Edits to a nanobody against LeuO

The target was the HTH-type transcriptional regulator LeuO from Enterobacteriaceae, possibly a single domain of it: MAKLYELKKFDLNLLVVFECIYQHLSISQAARTLFITPSAVSQSLQRLRNQLNDPLFIRSGKGMSPTTLAVNLHRHLEKKPQPAGADD

The starting nanobody, numbered sequentially along its chain, was: DVQLVESGGGLVQPGGSLRLSCAASGFTSSIYTMGWFRQAPGKEREFIGSINTSDGRTFYAVSEKGRFTISRDNSKNTLYLQMNSLRPEDTAVYYCAALEVRGWKFPTYWGQGTLVTVSS

Here is the predicted structure of the unmutated complex.
């Protein structure tokens, strides 16, 4: 919880990338959706992993699965659907 | 609503250059990125590259190494694609696109396209 609060002070692009990965469970599909590269998505995920000290997504067969922290973060974002791109 | 209008397409000889423009209207702060795509006859629509509207970072598809440059004029709400060293394989309809992030959803907006023909 305290680490999720600290995220709100960082690059909101990290949260956009996170939520897009969550929705697709795929780095490449998130990249296509956001009009960026898979490398850029991976870099953003790694920064978020470092900040939260949690992998957020782990391999599950050929795909990926969210960790408990990632599920909780997603639910928090759903309840607060106002990303930084909205007017203040 | 966001509306996108491309211009600058036309006939150009191989090795030539062309600059495409995309005029955006209805732009809001919720537009996260703008980009260029193209579609050749009988092929899937292909990502060329994009620019983030907040920090100006650009991203290019690996295949577009060094020939194409994306830029944006914030004062005119205009996105540009500079294409150099054009080849017949670059013949396609070129589309401007914008990605909105709203309520953690990612709707996209597309222009009507502008035709670029590269031929002798």
């Amino acid at each position: 919880m305290a680490k999720l609060y600290e995220l709100k002070k960082f690059d909101l692009n990290l949260l956009v990338v996170f939520e897009c990965i969550y929705q697709h469970l795929s780095i490449s599909q998130a990249a296509r959706t956001l009009f960026i590269t898979p490398s850029a998505v991976s870099q953003s995920l790694q920064r978020l992993r470092n900040q939260l000290n949690d992998p957020l997504f782990i391999r599950s067969g050929k795909g990926m699965s969210p960790t408990t922290l990632a599920v909780n973060l997603h639910r928090h974002l759903e309840k607060k659907p106002q990303p930084a791109g909205a007017d203040d | 609503d966001v509306q996108l209008v491309e211009s600058g397409g036309g006939l150009v000889q191989p090795g030539g250059s062309l600059r495409l423009s995309c005029a955006a209207s209805g732009f809001t702060s919720s537009i996260y990125t703008m980009g260029w795509f193209r579609q050749a006859p009988g092929k899937e629509r292909e990502f060329i590259g994009s620019i983030n509207t907040s920090d100006g970072r650009t991203f290019y598809a690996v295949s577009e190494k060094g020939r194409f440059t994306i830029s944006r004029d914030n004062s005119k709400n205009t996105l540009y694609l500079q294409m150099n060293s054009l080849r017949p394989e670059d013949t396609a309809v070129y589309y401007c696109a914008a990605l909105e992030v709203r309520g953690w959803k990612f709707p996209t907006y597309w222009g009507q396209g502008t035709l670029v023909t590269v031929s002798s």

All structures and changes in binding described here were computed predictions, and none was measured.

According to the structural model, the first mutant, Ser50Phe, greatly decreased binding relative to the starting design. Ser50, in the binder's CDR2 loop, had rested against target Phe35 and hydrogen-bonded to its backbone. With phenylalanine there, the binder could not be placed reliably. The ring could not supply that bond and was probably too large for the space.

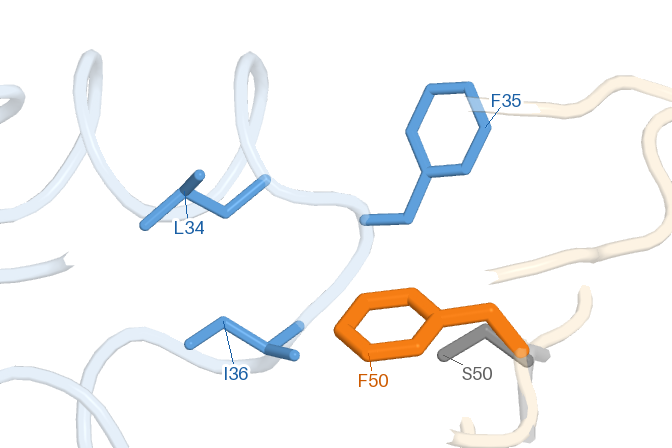
Ser50Phe overlaid on the earlier pose, with the old side chain gray, the new one orange, and target Leu34, Phe35 and Ile36 blue. Only one of the repeated predictions is pictured each time, with dashes for its possible hydrogen bonds; only those that persist from model to model count as bonds in the text.

After Gly35Glu + Leu99Ile, the binder was predicted to hold the target far more loosely than the starting design did. Gly35 in CDR1 had grazed target Phe35, while Leu99 in CDR3 had packed against target Leu34 and Phe35. No dependable pose emerged. A carboxylate beside this hydrophobic patch may have been costly, although the altered branching at position 99 could also have contributed.

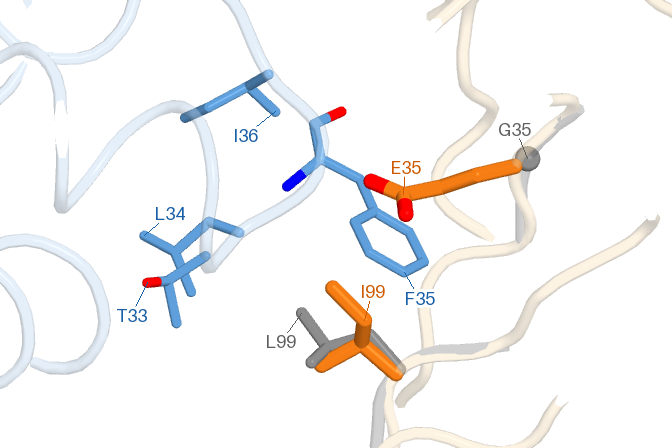
Gly35Glu + Leu99Ile overlaid on the earlier pose, with target Thr33 through Ile36.

Predicted affinity for Asn52Ile + Thr108Asp was severely compromised. The binder took a different pose, in which CDR2 position 52 traded a faint contact with target Asn13 for packing against target Thr33. Thr108 in CDR3 had leaned on target Phe35, whereas the aspartate found no lasting partner, perhaps because a charge suited that aromatic surface poorly.

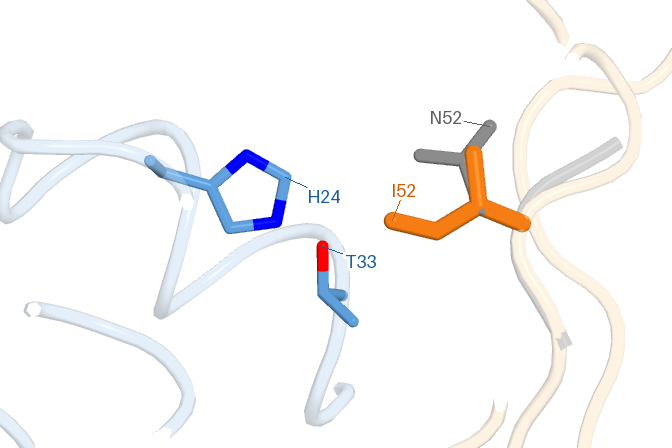
Asn52Ile near target His24 and Thr33, with the old binder overlaid on the new pose.

Arg57Glu + Phe59Val + Trp104Pro was flagged in the prediction as probably looser than the starting design. Trp104 in CDR3 had lain against target Leu15, Val16, Glu19, Leu77 and Pro83, with hydrogen bonds to Gln23 and the backbone of Leu77 and Lys80. Proline only brushed Glu19 and Gln23. In CDR2, Val59 kept contact with target Ile36 and exchanged Ala40 for Thr37, while Arg57Glu removed a positive charge near target Arg47 without forming a steady salt bridge. Losing the tryptophan plausibly outweighed any relief from repulsion, though the edits were not separated.

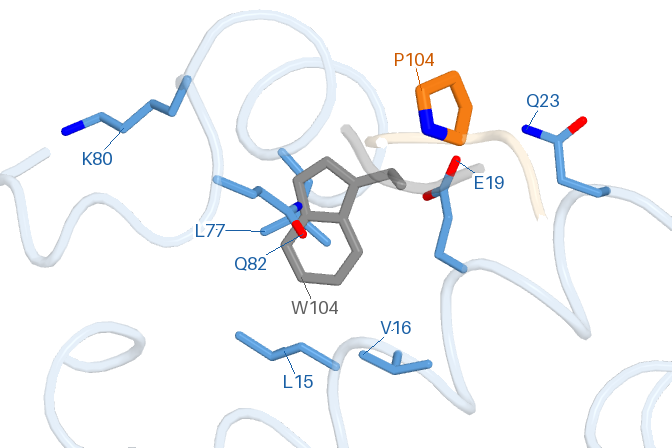
Trp104Pro with target Leu15, Val16, Glu19, Gln23 and Leu77.

In the model, Ala97Trp + Phe106Tyr + Thr108Met sharply decreased binding. These CDR3 edits all enlarged residues already in contact: Ala97 and Thr108 had touched target Phe35, and Phe106 had nestled among target Val16, Cys20, Gln23, Thr33 and Leu34. The mutant had no trustworthy placement, which suggested crowding without revealing where.

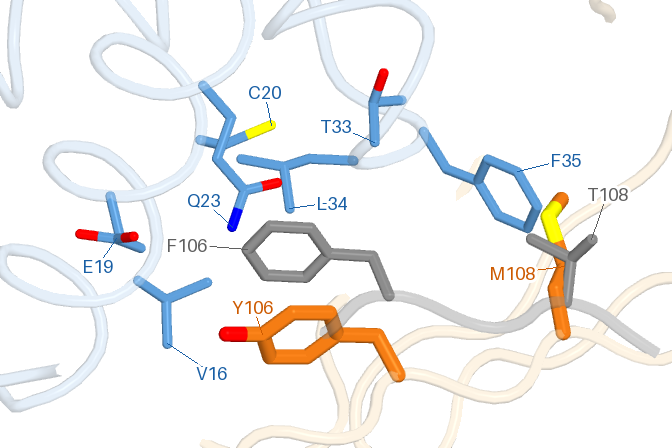
Phe106Tyr and Thr108Met overlaid on the earlier pose, with target Val16, Cys20, Gln23, Leu34 and Phe35.

After Tyr32Leu, the binder was expected to hold on about as tightly as the starting design, which remained the best design so far. Tyr32 in CDR1 had hydrogen-bonded to target Asn13 and packed against Asn13 and Val16. Leucine only skimmed them, so the hydrogen bond appeared dispensable when a sizeable nonpolar side chain remained.

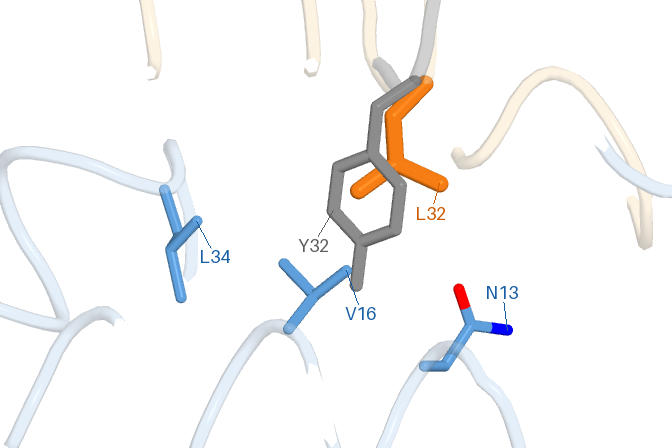
Tyr32Leu with target Asn13, Val16 and Leu34.

Modelled affinity for Tyr32Arg + Ala98Lys was compromised. The arginine preserved the hydrogen bond to target Asn13 but lost the tyrosine's packing, and CDR3 position 98 stayed at the fringe of target Phe35. Either the missing packing or the added positive charges could have accounted for the decline.

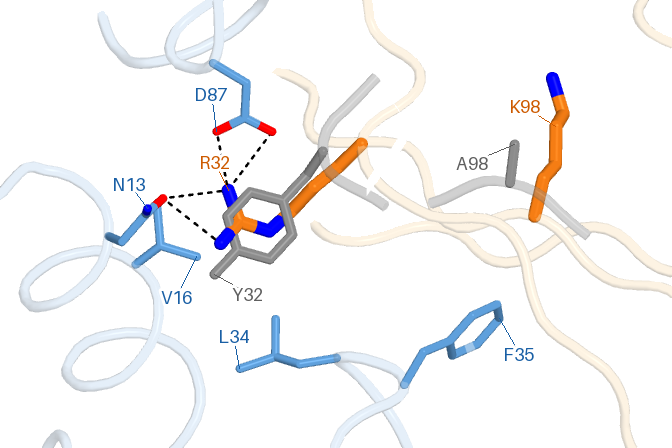
Tyr32Arg + Ala98Lys with target Asn13, Val16 and Phe35.

The prediction marked Tyr32Arg + Ser50Thr + Phe106Gly as probably much looser than the best design so far. The binder sat differently, with neither its Arg32 nor its Gly106 steadily engaged. Its Thr50 still touched target Phe35 but now bonded to the backbone of target Thr33. Stripping the ring from position 106 may have removed a hydrophobic anchor, though the other edits could have shared the blame.

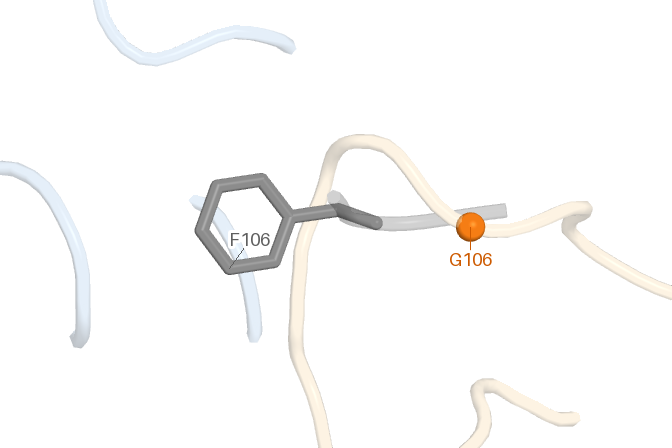
Phe106Gly with the old binder overlaid on the new pose and no target residue near enough to draw.

According to the model, Ser29Asn + Val101Met increased binding, and this mutant became the best design so far. The contacts did not explain the gain. Position 29 in CDR1 lost its hydrogen bond to the backbone of target Asp87, and position 101 in CDR3 swapped packing against target Val16 for a glancing contact with Leu12. As the pose shifted, binder Trp104 lost its bond to target Gln23, and binder Phe106 drew away from target Cys20 and Gln23.

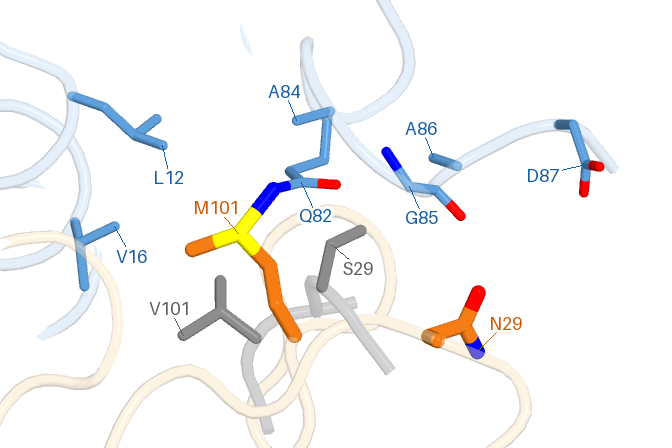
Ser29Asn + Val101Met with target Leu12, Val16 and Asp87.

After Thr33Ser + Glu100Asp + Pro107Arg, the binder was predicted to hold on more tightly still, and all three edits were carried forward. In CDR1, Ser33 only grazed target Leu34 and Phe35, where threonine had packed against Phe35. CDR3 positions 100 and 107 had no stable partner before or after. The benefit may have been indirect: the pose shifted again, bringing binder Met101 onto target Val16 and restoring the contacts of binder Trp104 and Phe106 with target Gln23 and Cys20, respectively.

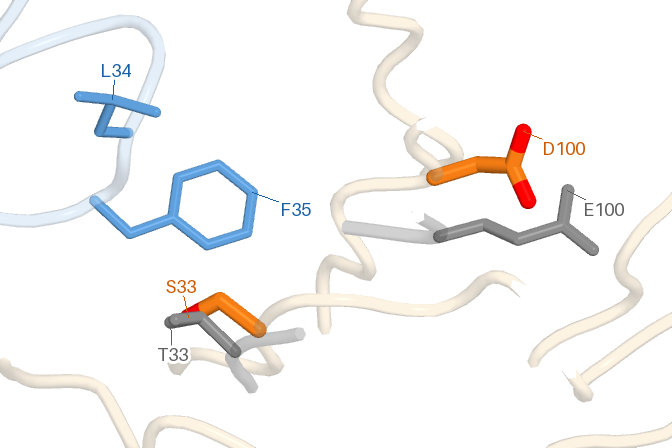
Thr33Ser and Glu100Asp with target Leu34 and Phe35.

Computed affinity for Tyr32Ala fell steeply. The tyrosine had bonded to target Asn13 and rested on Val16 and Ala84, and alanine kept none of this. Binder Asn52 and Asp55 also lost the hydrogen bonds they had by then formed with target Asn13. Since leucine had been tolerated in the starting design, bulk at position 32 seemed important, perhaps for seating CDR2 as well.

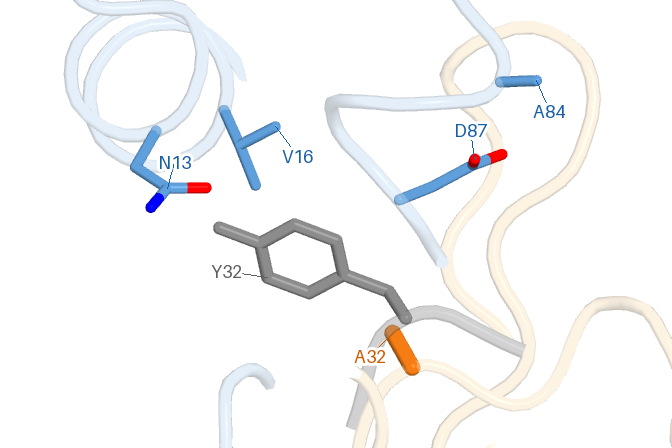
Tyr32Ala with target Asn13, Val16, Ala84 and Asp87.

Ser30Asp + Tyr32Gly + Gly35Val was flagged by the model as probably far looser than the best design so far. In CDR1, Ser30 had lightly touched target Gln82 and Ala84, Tyr32 had engaged target Asn13, Val16 and Ala84, and Gly35 had bordered target Phe35. No reliable pose remained. Emptying position 32 might have been enough, given the alanine result, and valine may also have crowded target Phe35.

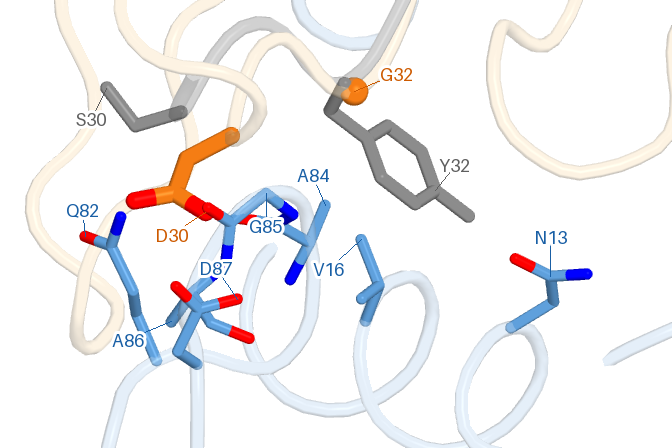
Ser30Asp and Tyr32Gly overlaid on the earlier pose, with target Asn13, Val16, Gln82 and Ala84.

The structural model indicated that Met101Val increased binding, and this return to the original residue was kept. Methionine had packed against target Val16 and Pro83 and bonded through its backbone to Gln82, whereas valine merely brushed Val16, so the contacts offered no explanation. A less flexible, beta-branched residue may have steadied the loop. The result also cast doubt on methionine's part in the earlier gain, although the surrounding sequence had since changed.

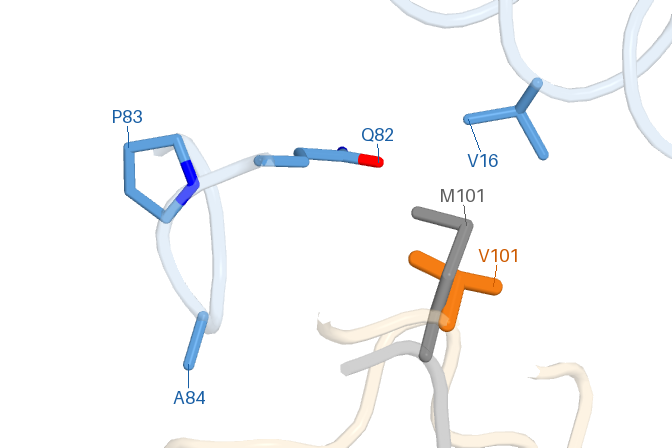
Met101Val with target Val16, Gln82, Pro83 and Ala84.

After Arg102Val + Phe106Tyr, the predicted hold on the target was far looser than that of the best design so far. CDR3 position 102 moved from target Ala84 to Gln82. Tyr106 kept the phenylalanine's packing and added hydrogen bonds to the backbone of target Val16 and Cys20, so the contacts alone did not account for the drop. Burying a hydroxyl may have cost more than those bonds repaid, or the arginine may have mattered.

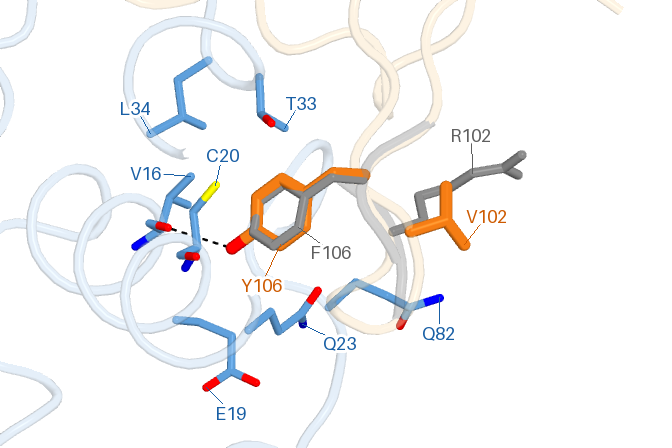
Arg102Val + Phe106Tyr with target Val16, Cys20, Gln23, Leu34 and Gln82.

Predicted affinity for Phe106Arg was badly compromised. The phenylalanine had filled a site lined by target Val16, Glu19, Cys20, Gln23, Thr33 and Leu34, and the mutant could not be positioned with confidence. This lone edit showed that the position mattered. Despite the nearby glutamate, a flexible, charged side chain was apparently a poor substitute for a nonpolar ring.

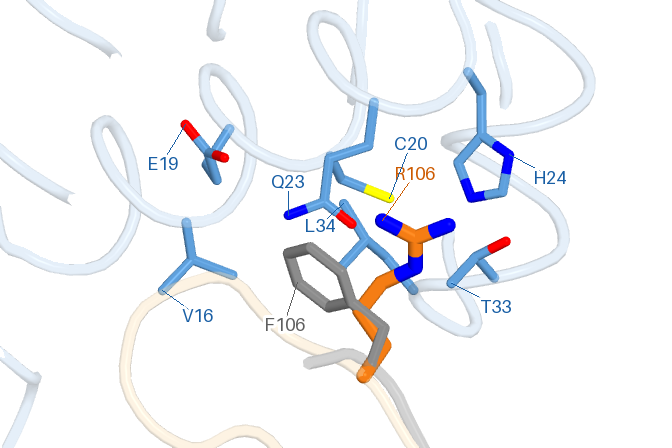
Phe106Arg overlaid on the earlier pose, with target Val16, Glu19, Cys20, Gln23, Thr33 and Leu34.

Ala98Tyr + Trp104Asp + Phe106Trp came out of the prediction as probably much looser than the best design so far. The binder adopted another pose, with Asp104 keeping none of the tryptophan's contacts and Trp106 lying against target Ala31, Arg32 and Pro38. Binder position 98 still only skirted target Phe35. Changing both aromatic anchors together had probably dislodged CDR3.

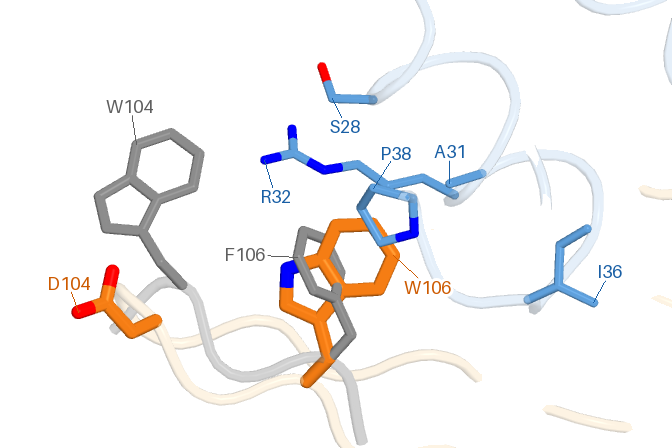
Trp104Asp and Phe106Trp with target Ala31, Arg32 and Pro38, the old binder overlaid on the new pose.

According to the model, Ser33Arg + Asp55Asn + Asp100Arg decreased binding. Binder Arg33 gained a hydrogen bond to the backbone of target Leu34 and packed against Ile36, and binder Arg100 just reached target Asp88. However, CDR2 position 55 lost its hydrogen bond to target Asn13. That loss, or the considerable swing toward positive charge, may have outweighed the new contacts.

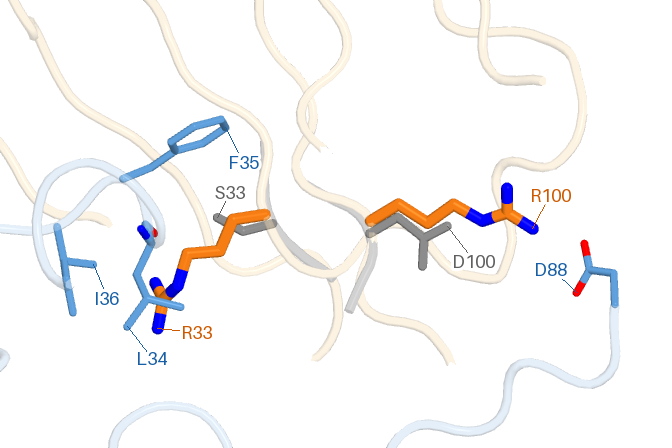
Ser33Arg and Asp100Arg with target Leu34, Phe35, Ile36 and Asp88.

After Val101Ile, the binder was expected to hold on about as tightly as the best design so far, and valine stayed. Isoleucine packed against target Pro83, where valine had lightly touched target Val16. The tie fitted the idea that beta-branching mattered more here than any particular contact.

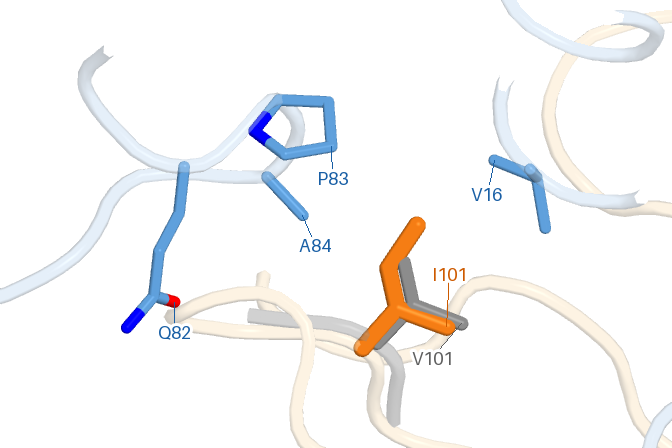
Val101Ile with target Val16, Gln82, Pro83 and Ala84.

Modelled affinity for Ala98Phe was essentially unaltered, and the edit was not kept. Like alanine, and like lysine and tyrosine in earlier mutants, phenylalanine made only marginal contact with target Phe35. The side chain at this position probably pointed away from the interface.

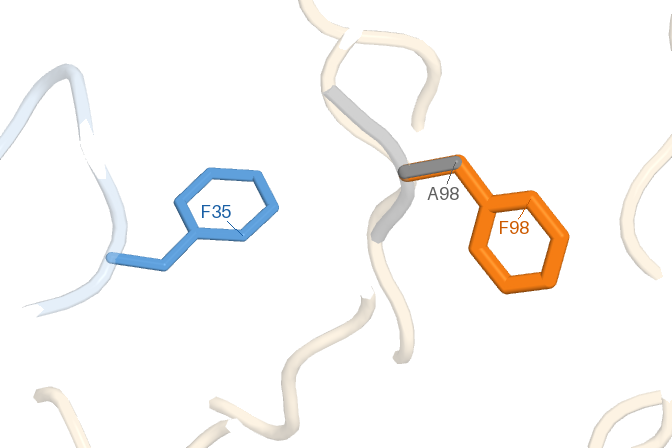
Ala98Phe with target Phe35.

The best design overall was the one left by Met101Val. It differed from the start by Ser29Asn + Thr33Ser + Glu100Asp + Pro107Arg and was predicted to bind far better, with a confidently modelled interface.

Its sequence was: DVQLVESGGGLVQPGGSLRLSCAASGFTNSIYSMGWFRQAPGKEREFIGSINTSDGRTFYAVSEKGRFTISRDNSKNTLYLQMNSLRPEDTAVYYCAALDVRGWKFRTYWGQGTLVTVSS

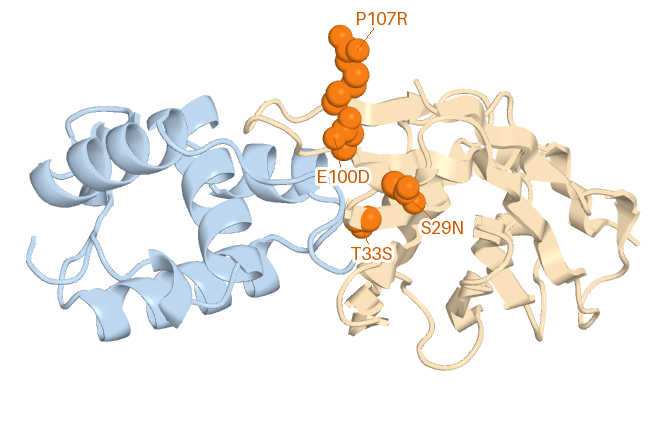
The whole final complex, with the target pale blue, the binder pale orange and the side chains that differ from the start as orange spheres.

Against LeuO, the predictions favored aromatic anchors in CDR3: Trp104 against target Leu15, Val16, Glu19 and Leu77, and Phe106 among target Val16, Cys20, Gln23, Thr33 and Leu34. Every mutant that replaced either fared worse, though only position 106 was tested alone. They also favored a close enclosure of target Phe35 by binder Ser50, Ala97, Leu99, Thr108 and framework Phe37 and Phe47, with binder Phe59 covering target Ile36 and Ala40. Position 50 seemed to need a small hydrogen-bonding side chain, and mutants adding bulk or charge at binder positions 35, 97 or 108 did poorly, always alongside other edits.

Near target Asn13, the predictions preferred a large uncharged residue at binder position 32, tyrosine or leucine, with binder Asn52 and Asp55 supplying hydrogen bonds in the final design. Valine or isoleucine suited position 101, and position 98 tolerated a ring. The changes to avoid were those that shrank position 32, crowded target Phe35 or put charge in place of the aromatic anchors. The retained edits all lay at positions left with little or no target contact, so the predictions favored keeping the core intact and adjusting the loop residues around it.